A binder for this N-acetyltransferase domain-containing protein faces a chemically mixed site. Small alanines and aromatic rings offer nonpolar surface to cover, but they lie among arginines, lysines and glycine-rich loops, whose polar groups need partners once water is displaced.

The target: MTIAPDGRPLIGDHVRLDRFVADDIEALYAAIDDARVYAAGFGGGPGGRPAGVDEMRARWQQAAPQRVAYVVRLARDSELGAGGTVVGTTSLGDVDLANEAVHLGWTGYAPAVWGTVVNPACKFLMLQHAFEDCGFTRVKIQTSLVNTRSQAAIAKLGATREGVLRRHIKQPDGTWRDTVVFSILADEWPDVRKGLLSRIS

The starting design, an 80-residue minibinder: KVTGDQFLIRLNRALDANPDVDDVDVNSDSGDFDVDELVDMLRQGFPDLSEEEAREVLRELIRARRADDLDAADDDAADD

The predicted pose of the binder on its target:
């Protein structure tokens, strides 16, 4: 039986994921309002950077009913920062209970935690929740065709490249994004899980 | 007029062609790694960045690219 994500906290040794609520907007904005984040491709690139916190809030309000978004917090005091500090966001969406599928995406992190345990820890918690708690058969992850860094990172999870969606998304600057689609299947999750655990230990 | 896609293509090609370059090299002009071009492209995409701020952005992007545990920048456009 496949059930929708319920927004419960997902807690690990390095990070915790709490359901994103309106009160989280200021902390998220402070964490990711940075040219580095948008230059790396978040939000559709430079043109997707909100002009201020009020614009980010308006976008969240419009998108909030369409997915289960999480705020990413450090789980404890560490060299990365104080426990409880917001360092990013990630979401489960495009839930299809009839076909037992979900999308993992809308992911962005503060530059201070790039290249650290934070992302693999988040992927572990999100995929564990999708496969083990919710019973999904398929998790989709996608990125821009020109973002070869993200493609490599997704492939490193053990995800399978399925193809390219041509002119998939109109970006804020008016250009078109082609999107590479990857997936992880429920019967592949044990191997993916093992790889993620080795990266976060 | 540089789009985010054009910048990422150029950065990734430059890093693939220059596997020995890391974020420390952004502070110096490397003959085969055109730091000034990449900085110029960043400043076109983010006109309010100073040259030093753009170099700092470039350093962090290189560090993220080299770290192997990079974010999956599975960036669905902000307003689907």
């Amino acid at each position: 039986m496949t059930i929708a994500p319920d927004g419960r906290p997902l807690i690990g040794d390095h990070v915790r994921l709490d359901r994103f609520v309106a009160d989280d907007i200021e902390a998220l904005y402070a964490a990711i309002d940075d040219a580095r984040v948008y230059a790396a491709g978040f939000g559709g690139g430079p043109g997707g950077r909100p002009a201020g916190v009020d614009e980010m809030r308006a976008r969240w309000q419009q998108a909030a009913p369409q997915r289960v978004a999480y705020v990413v917090r450090l789980a404890r005091d560490s060299e990365l920062g104080a426990g409880g500090t917001v360092v990013g966001t990630t979401s489960l969406g495009d839930v299809d209970l009839a076909n037992e599928a979900v999308h993992l995406g809308w992911t962005g992190y503060a530059p201070a935690v790039w290249g650290t345990v934070v992302n693999p820890a988040c992927k572990f918690l999100m995929l564990q929740h999708a496969f083990e708690d919710c019973g999904f058969t398929r998790v989709k992850i996608q990125t821009s065709l020109v973002n070869t860094r993200s493609q490599a990172a997704i492939a490193k999870l053990g995800a399978t490249r399925e193809g390219v969606l041509r002119r998939h998304i109109k970006q804020p600057d008016g250009t078109w994004r082609d999107t590479v689609v990857f997936s992880i299947l429920a019967d592949e999750w044990p191997d993916v899980r093992k790889g993620l655990l080795s990266r976060i230990s | 007029k540089v789009t985010g896609d054009q910048f990422l293509i150029r950065l990734n090609r430059a890093l693939d062609a220059n596997p020995d370059v890391d974020d420390v090299d952004v502070n110096s002009d490397s003959g085969d790694f055109d730091v000034d071009e990449l900085v110029d492209m960043l400043r076109q995409g983010f006109p309010d960045l100073s040259e030093e701020e753009a170099r700092e952005v470039l350093r962090e992007l290189i560090r993220a690219r080299r770290a192997d545990d990079l974010d999956a920048a599975d960036d669905d456009a902000a307003d689907d």

All structures and binding outcomes here are computed, with no affinity measurements behind them. Each variant is built on and compared with the template, the best design so far.

## R65->F

In the binder's third helix, R65 only grazes target R149. Phenylalanine is predicted to improve binding and joins the template. Its ring rests against R149, probably offering a better packing surface while removing a repulsion between positive charges.

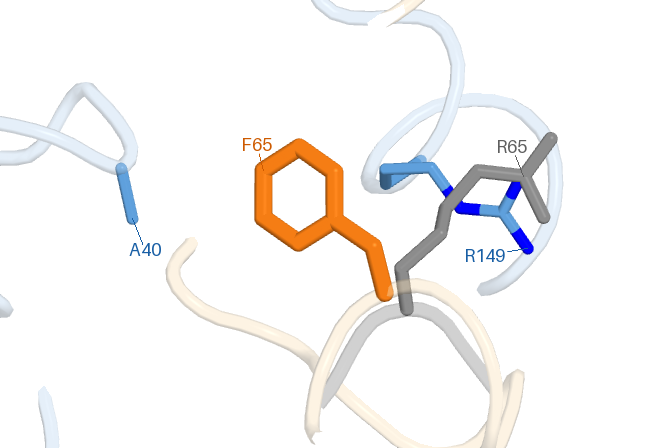
R65->F beside target A40 and R149, with the old side chain gray, the new one orange and target residues blue. In every panel, a dashed line is a polar contact in that particular model; the text counts only contacts that most of the models share.

## A72->D

Binder loop residue A72 lightly brushes target A40. With aspartate, predicted binding is essentially unchanged, so the template stays. The binder shifts and D72 meets target T107. Elsewhere, new contacts with target R149 and A153 may offset a lost salt bridge and hydrogen bond.

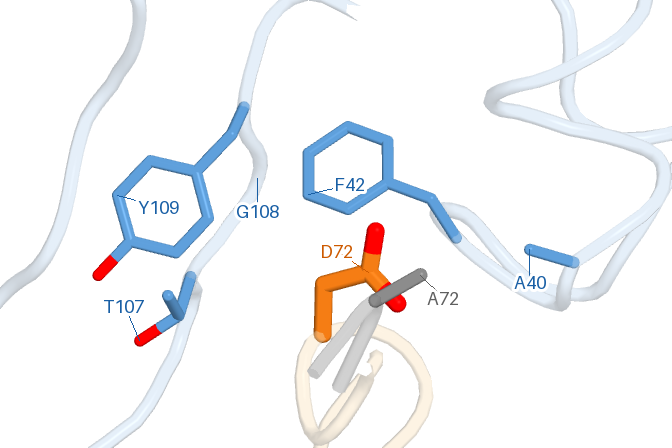
A72->D with target A40, F42, T107, G108 and Y109.

## F46->Y and L70->G

Both positions lie in binder loops. F46 nestles among target A35, Y38, A39, P46 and R49, while L70 skims target R149 and A153. The variant ranks far lower and is dropped. It cannot be placed reliably on the target, and this pair alone cannot show which change is responsible.

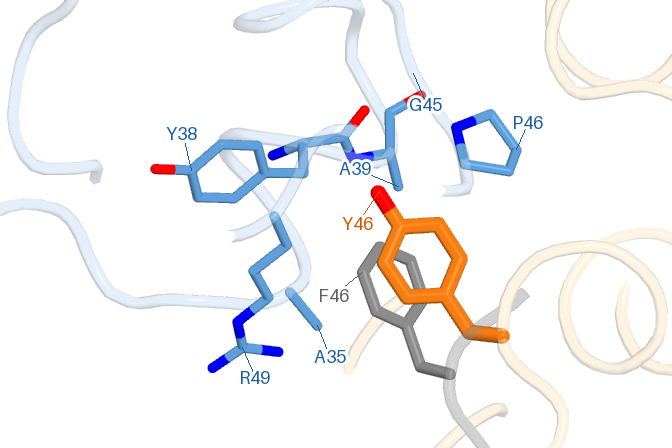
F46->Y with target A35, Y38, A39, G45, P46 and R49.

## N12->Q

N12, in the binder's first helix, hydrogen-bonds to target T148. Glutamine is predicted to be harmless but brings no gain, so N12 remains. The longer amide keeps that bond and reaches the target backbone at V146, T148 and R149, while polar contacts lost elsewhere may cancel the benefit.

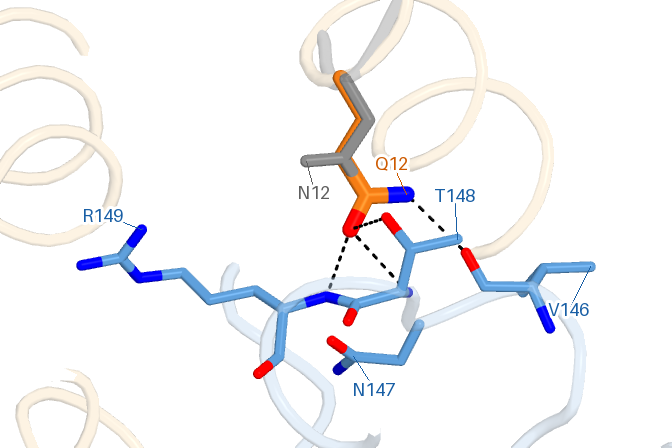
N12->Q with target V146, N147, T148 and R149.

## V57->L

From the binder's third helix, V57 leans on target R36. Leucine reduces predicted binding and is not kept. It touches target A35 as well, but binder L8 loses target A40 and binder L61 loses target W114. The extra bulk may disturb packing more than new contacts near the binder's N-terminus can repay.

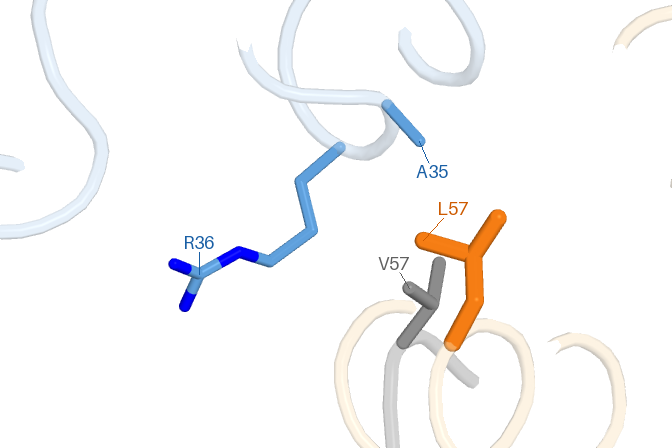
V57->L with target A35 and R36.

## D80->E

The binder's last residue, D80, has no consistent partner in the template. Glutamate ranks about the same and is left out. It only just reaches target Q62, suggesting that a longer acid has little to grip here.

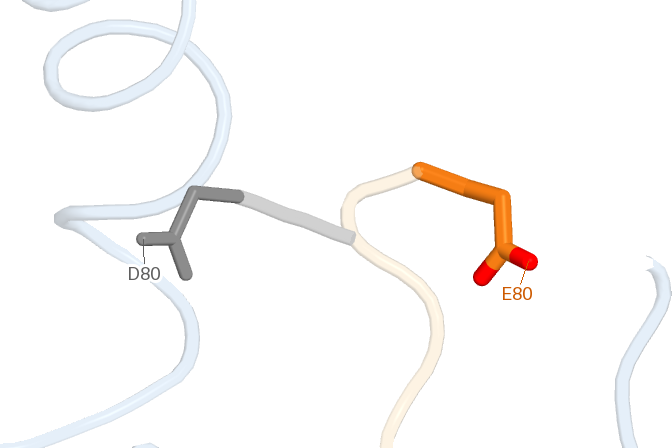
D80->E, with the old binder overlaid on the new pose and no target residue near enough to draw.

## F7->Q, N12->S, F46->W and D76->M

In the binder's first helix, F7 grazes target A39 and N12 bonds to target T148. In its loops, F46 occupies the patch around target Y38, and D76 hydrogen-bonds to target H103 and touches Q142. Predicted binding is sharply reduced, and the template stands. No dependable bound arrangement emerges. Tryptophan may be too large for the patch, but any of the four changes could contribute.

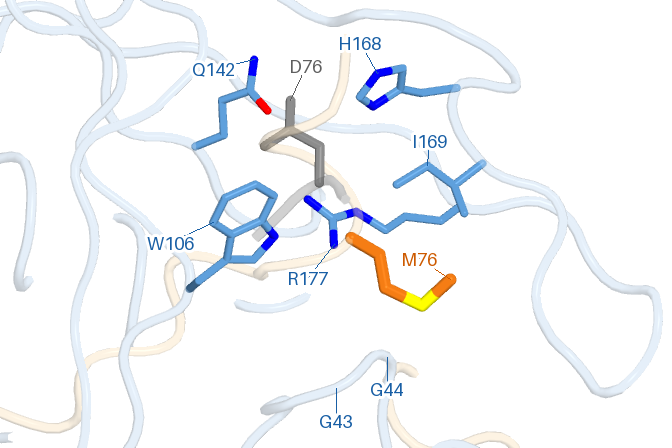
D76->M with target G43, G44, W106, Q142, H168, I169 and R177.

## L70->G

Binder L70, which skims target R149 and A153, now changes alone. The variant ranks higher and becomes the template. Glycine makes the same faint contacts, so these do not explain the gain, though extra loop flexibility might. The result points to F46->Y as the likely problem in the earlier pair.

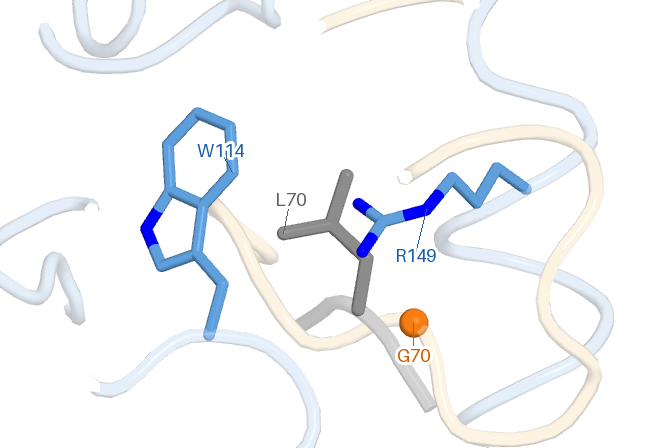
L70->G with target W114 and R149.

## F46->R

Binder F46 lies against target A35, Y38, A39, P46 and R49. Arginine is predicted to impair binding severely and is discarded. The model finds no convincing placement, plausibly because a flexible, charged side chain suits neither this largely nonpolar patch nor the neighboring R49.

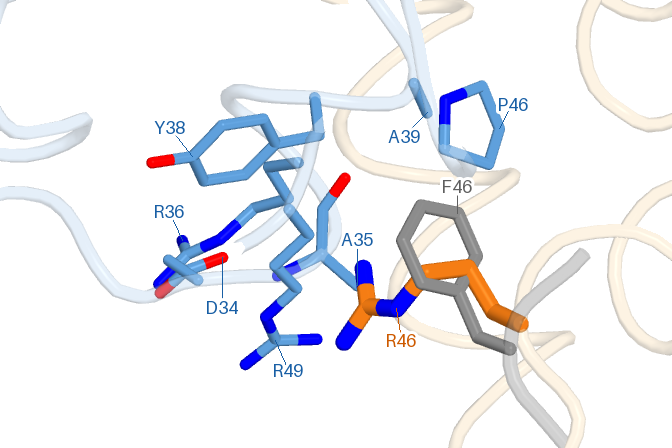
F46->R overlaid on the earlier design's pose, with target D34, A35, R36, Y38, A39, P46 and R49.

## E60->D and A78->L

E60, in the binder's third helix, packs against target R36 and forms a salt bridge with it. In the binder's tail, A78 hardly reaches target G43. The modelled interface improves, and both changes are carried forward. D60 preserves both interactions with R36, while L78 sits more fully against G43. That added packing may help, but neither change is tested alone.

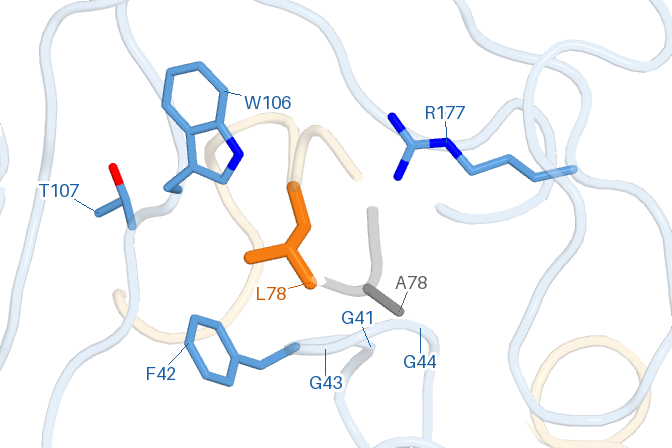
A78->L, with the old binder overlaid on the new pose, beside target G41, F42, G43, G44, W106, T107 and R177.

## L78->Y

The binder's new L78 rests on target G43. Tyrosine leaves predicted binding about level, so leucine stays. The ring settles on target P172 instead, apparently trading one contact for another of similar value.

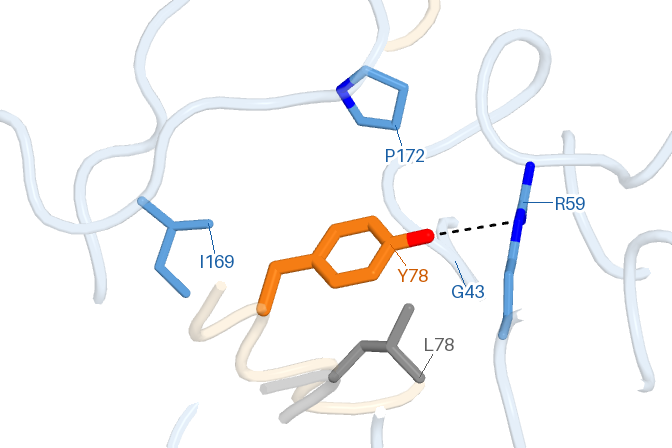
L78->Y, with the old binder overlaid on the new pose, beside target G43, R59, I169 and P172.

## L42->F

In the binder's second helix, L42 makes glancing contact with target A39. The modelled interface deteriorates greatly with phenylalanine, and L42 is retained. The ring does pack against A39, but binder L49 and L61 lose target A35 and A40, respectively. It may act as a wedge, lifting its neighbors away.

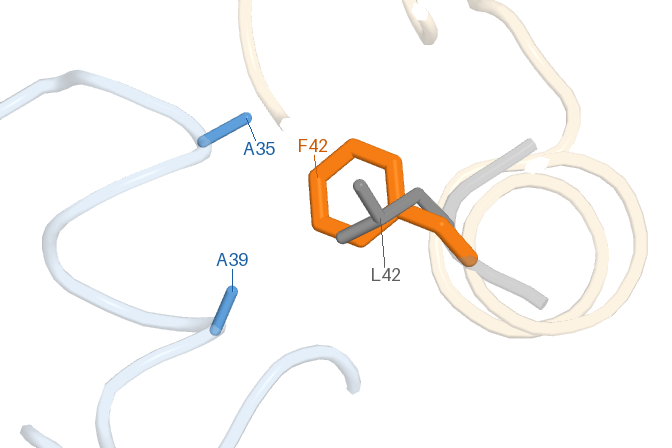
L42->F with target A35 and A39.

## D76->A

In the current template, binder tail residue D76 only brushes target G105, T107 and Q142. Alanine is predicted to be harmless, though it is not adopted. It has no lasting target contact, which suggests the acid contributes little in this pose.

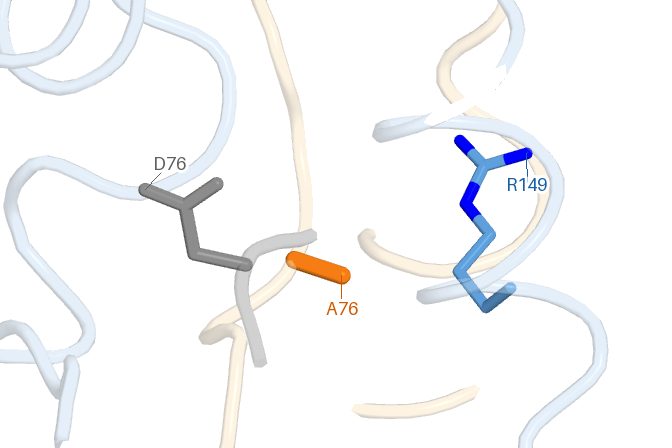
D76->A, with the old binder overlaid on the new pose, and target R149.

## D5->F and A73->L

D5, in the binder's first helix, touches target V146 and hydrogen-bonds to Q171, while A73 in the binder's tail grazes target A40. Together the changes are predicted to be harmful, and neither is kept. F5 lies against target Q171 and R177, and L73 against target A40 and W114. The lost hydrogen bond may outweigh this packing, though the two effects cannot be separated.

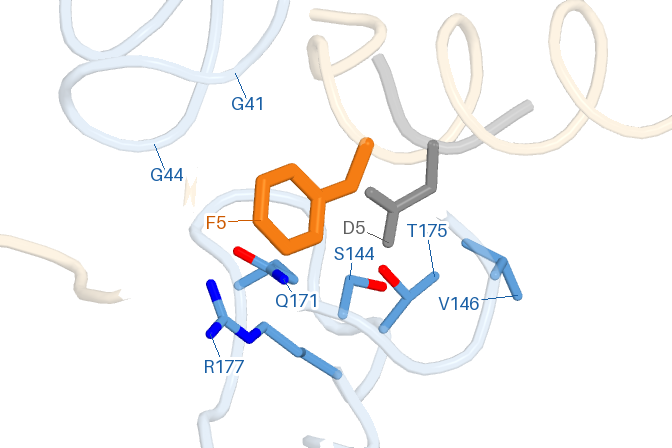
D5->F with target G41, G44, S144, V146, Q171, T175 and R177.

## G45->L, A72->D, D76->A and D80->Q

G45, in the binder's second helix, scarcely meets target P46. Along the binder's tail, A72 rests on target W114, D76 brushes target G105, T107 and Q142, and D80 skims target W106. Predicted binding is improved, and all four changes enter the template.

The pose shifts, and L45 covers target P46. D72 forms a salt bridge with target K123, hydrogen-bonds to N119 and packs against S150 and I154. Binder A76 and Q80 make little or no contact. L45 and D72 are plausible contributors, but A72->D alone was neutral on an earlier template, so any benefit from it probably depends on context.

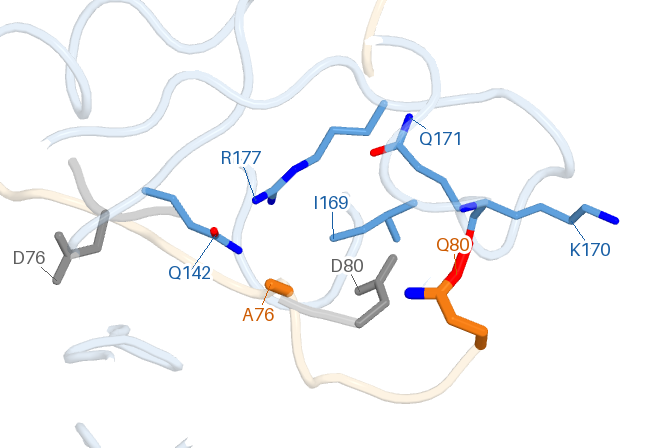
D76->A and D80->Q, with the old binder overlaid on the new pose, beside target Q142, I169, K170, Q171 and R177.

## What the predictions favor

This last variant is the best overall and ranks far above the start. It carries G45->L, E60->D, R65->F, L70->G, A72->D, D76->A, A78->L and D80->Q.

Its sequence: KVTGDQFLIRLNRALDANPDVDDVDVNSDSGDFDVDELVDMLRQLFPDLSEEEAREVLRDLIRAFRADDGDDADDAALDQ

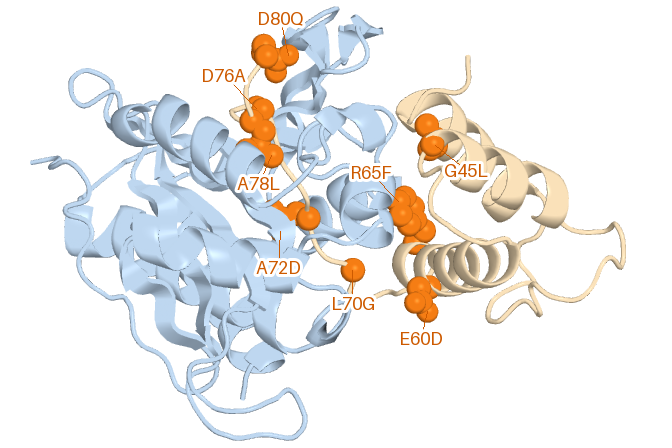
The final complex, with the target pale blue, the binder pale orange and side chains that differ from the start as orange spheres.

The predictions favor a closely fitted nonpolar face against the target's A35 to A40 stretch. On the binder, that means phenylalanine at 46, supported by L45, L49, V57 and L61, and another phenylalanine at 65 against target R149.

Polar side chains complete the modelled interface: binder D5 pairs with target Q171, an amide at binder position 12 with target T148, and an acid at 60 with target R36. In the binder's tail, glycine is favored at 70, and acids at 69, 71, 72, 74 and 75 meet the target's lysines and arginines. Binder positions 76, 78 and 80 appear more forgiving.

The predictions argue against replacing binder F46 or adding bulk at 42 and 57, where a larger side chain gains a local contact while packing is lost elsewhere.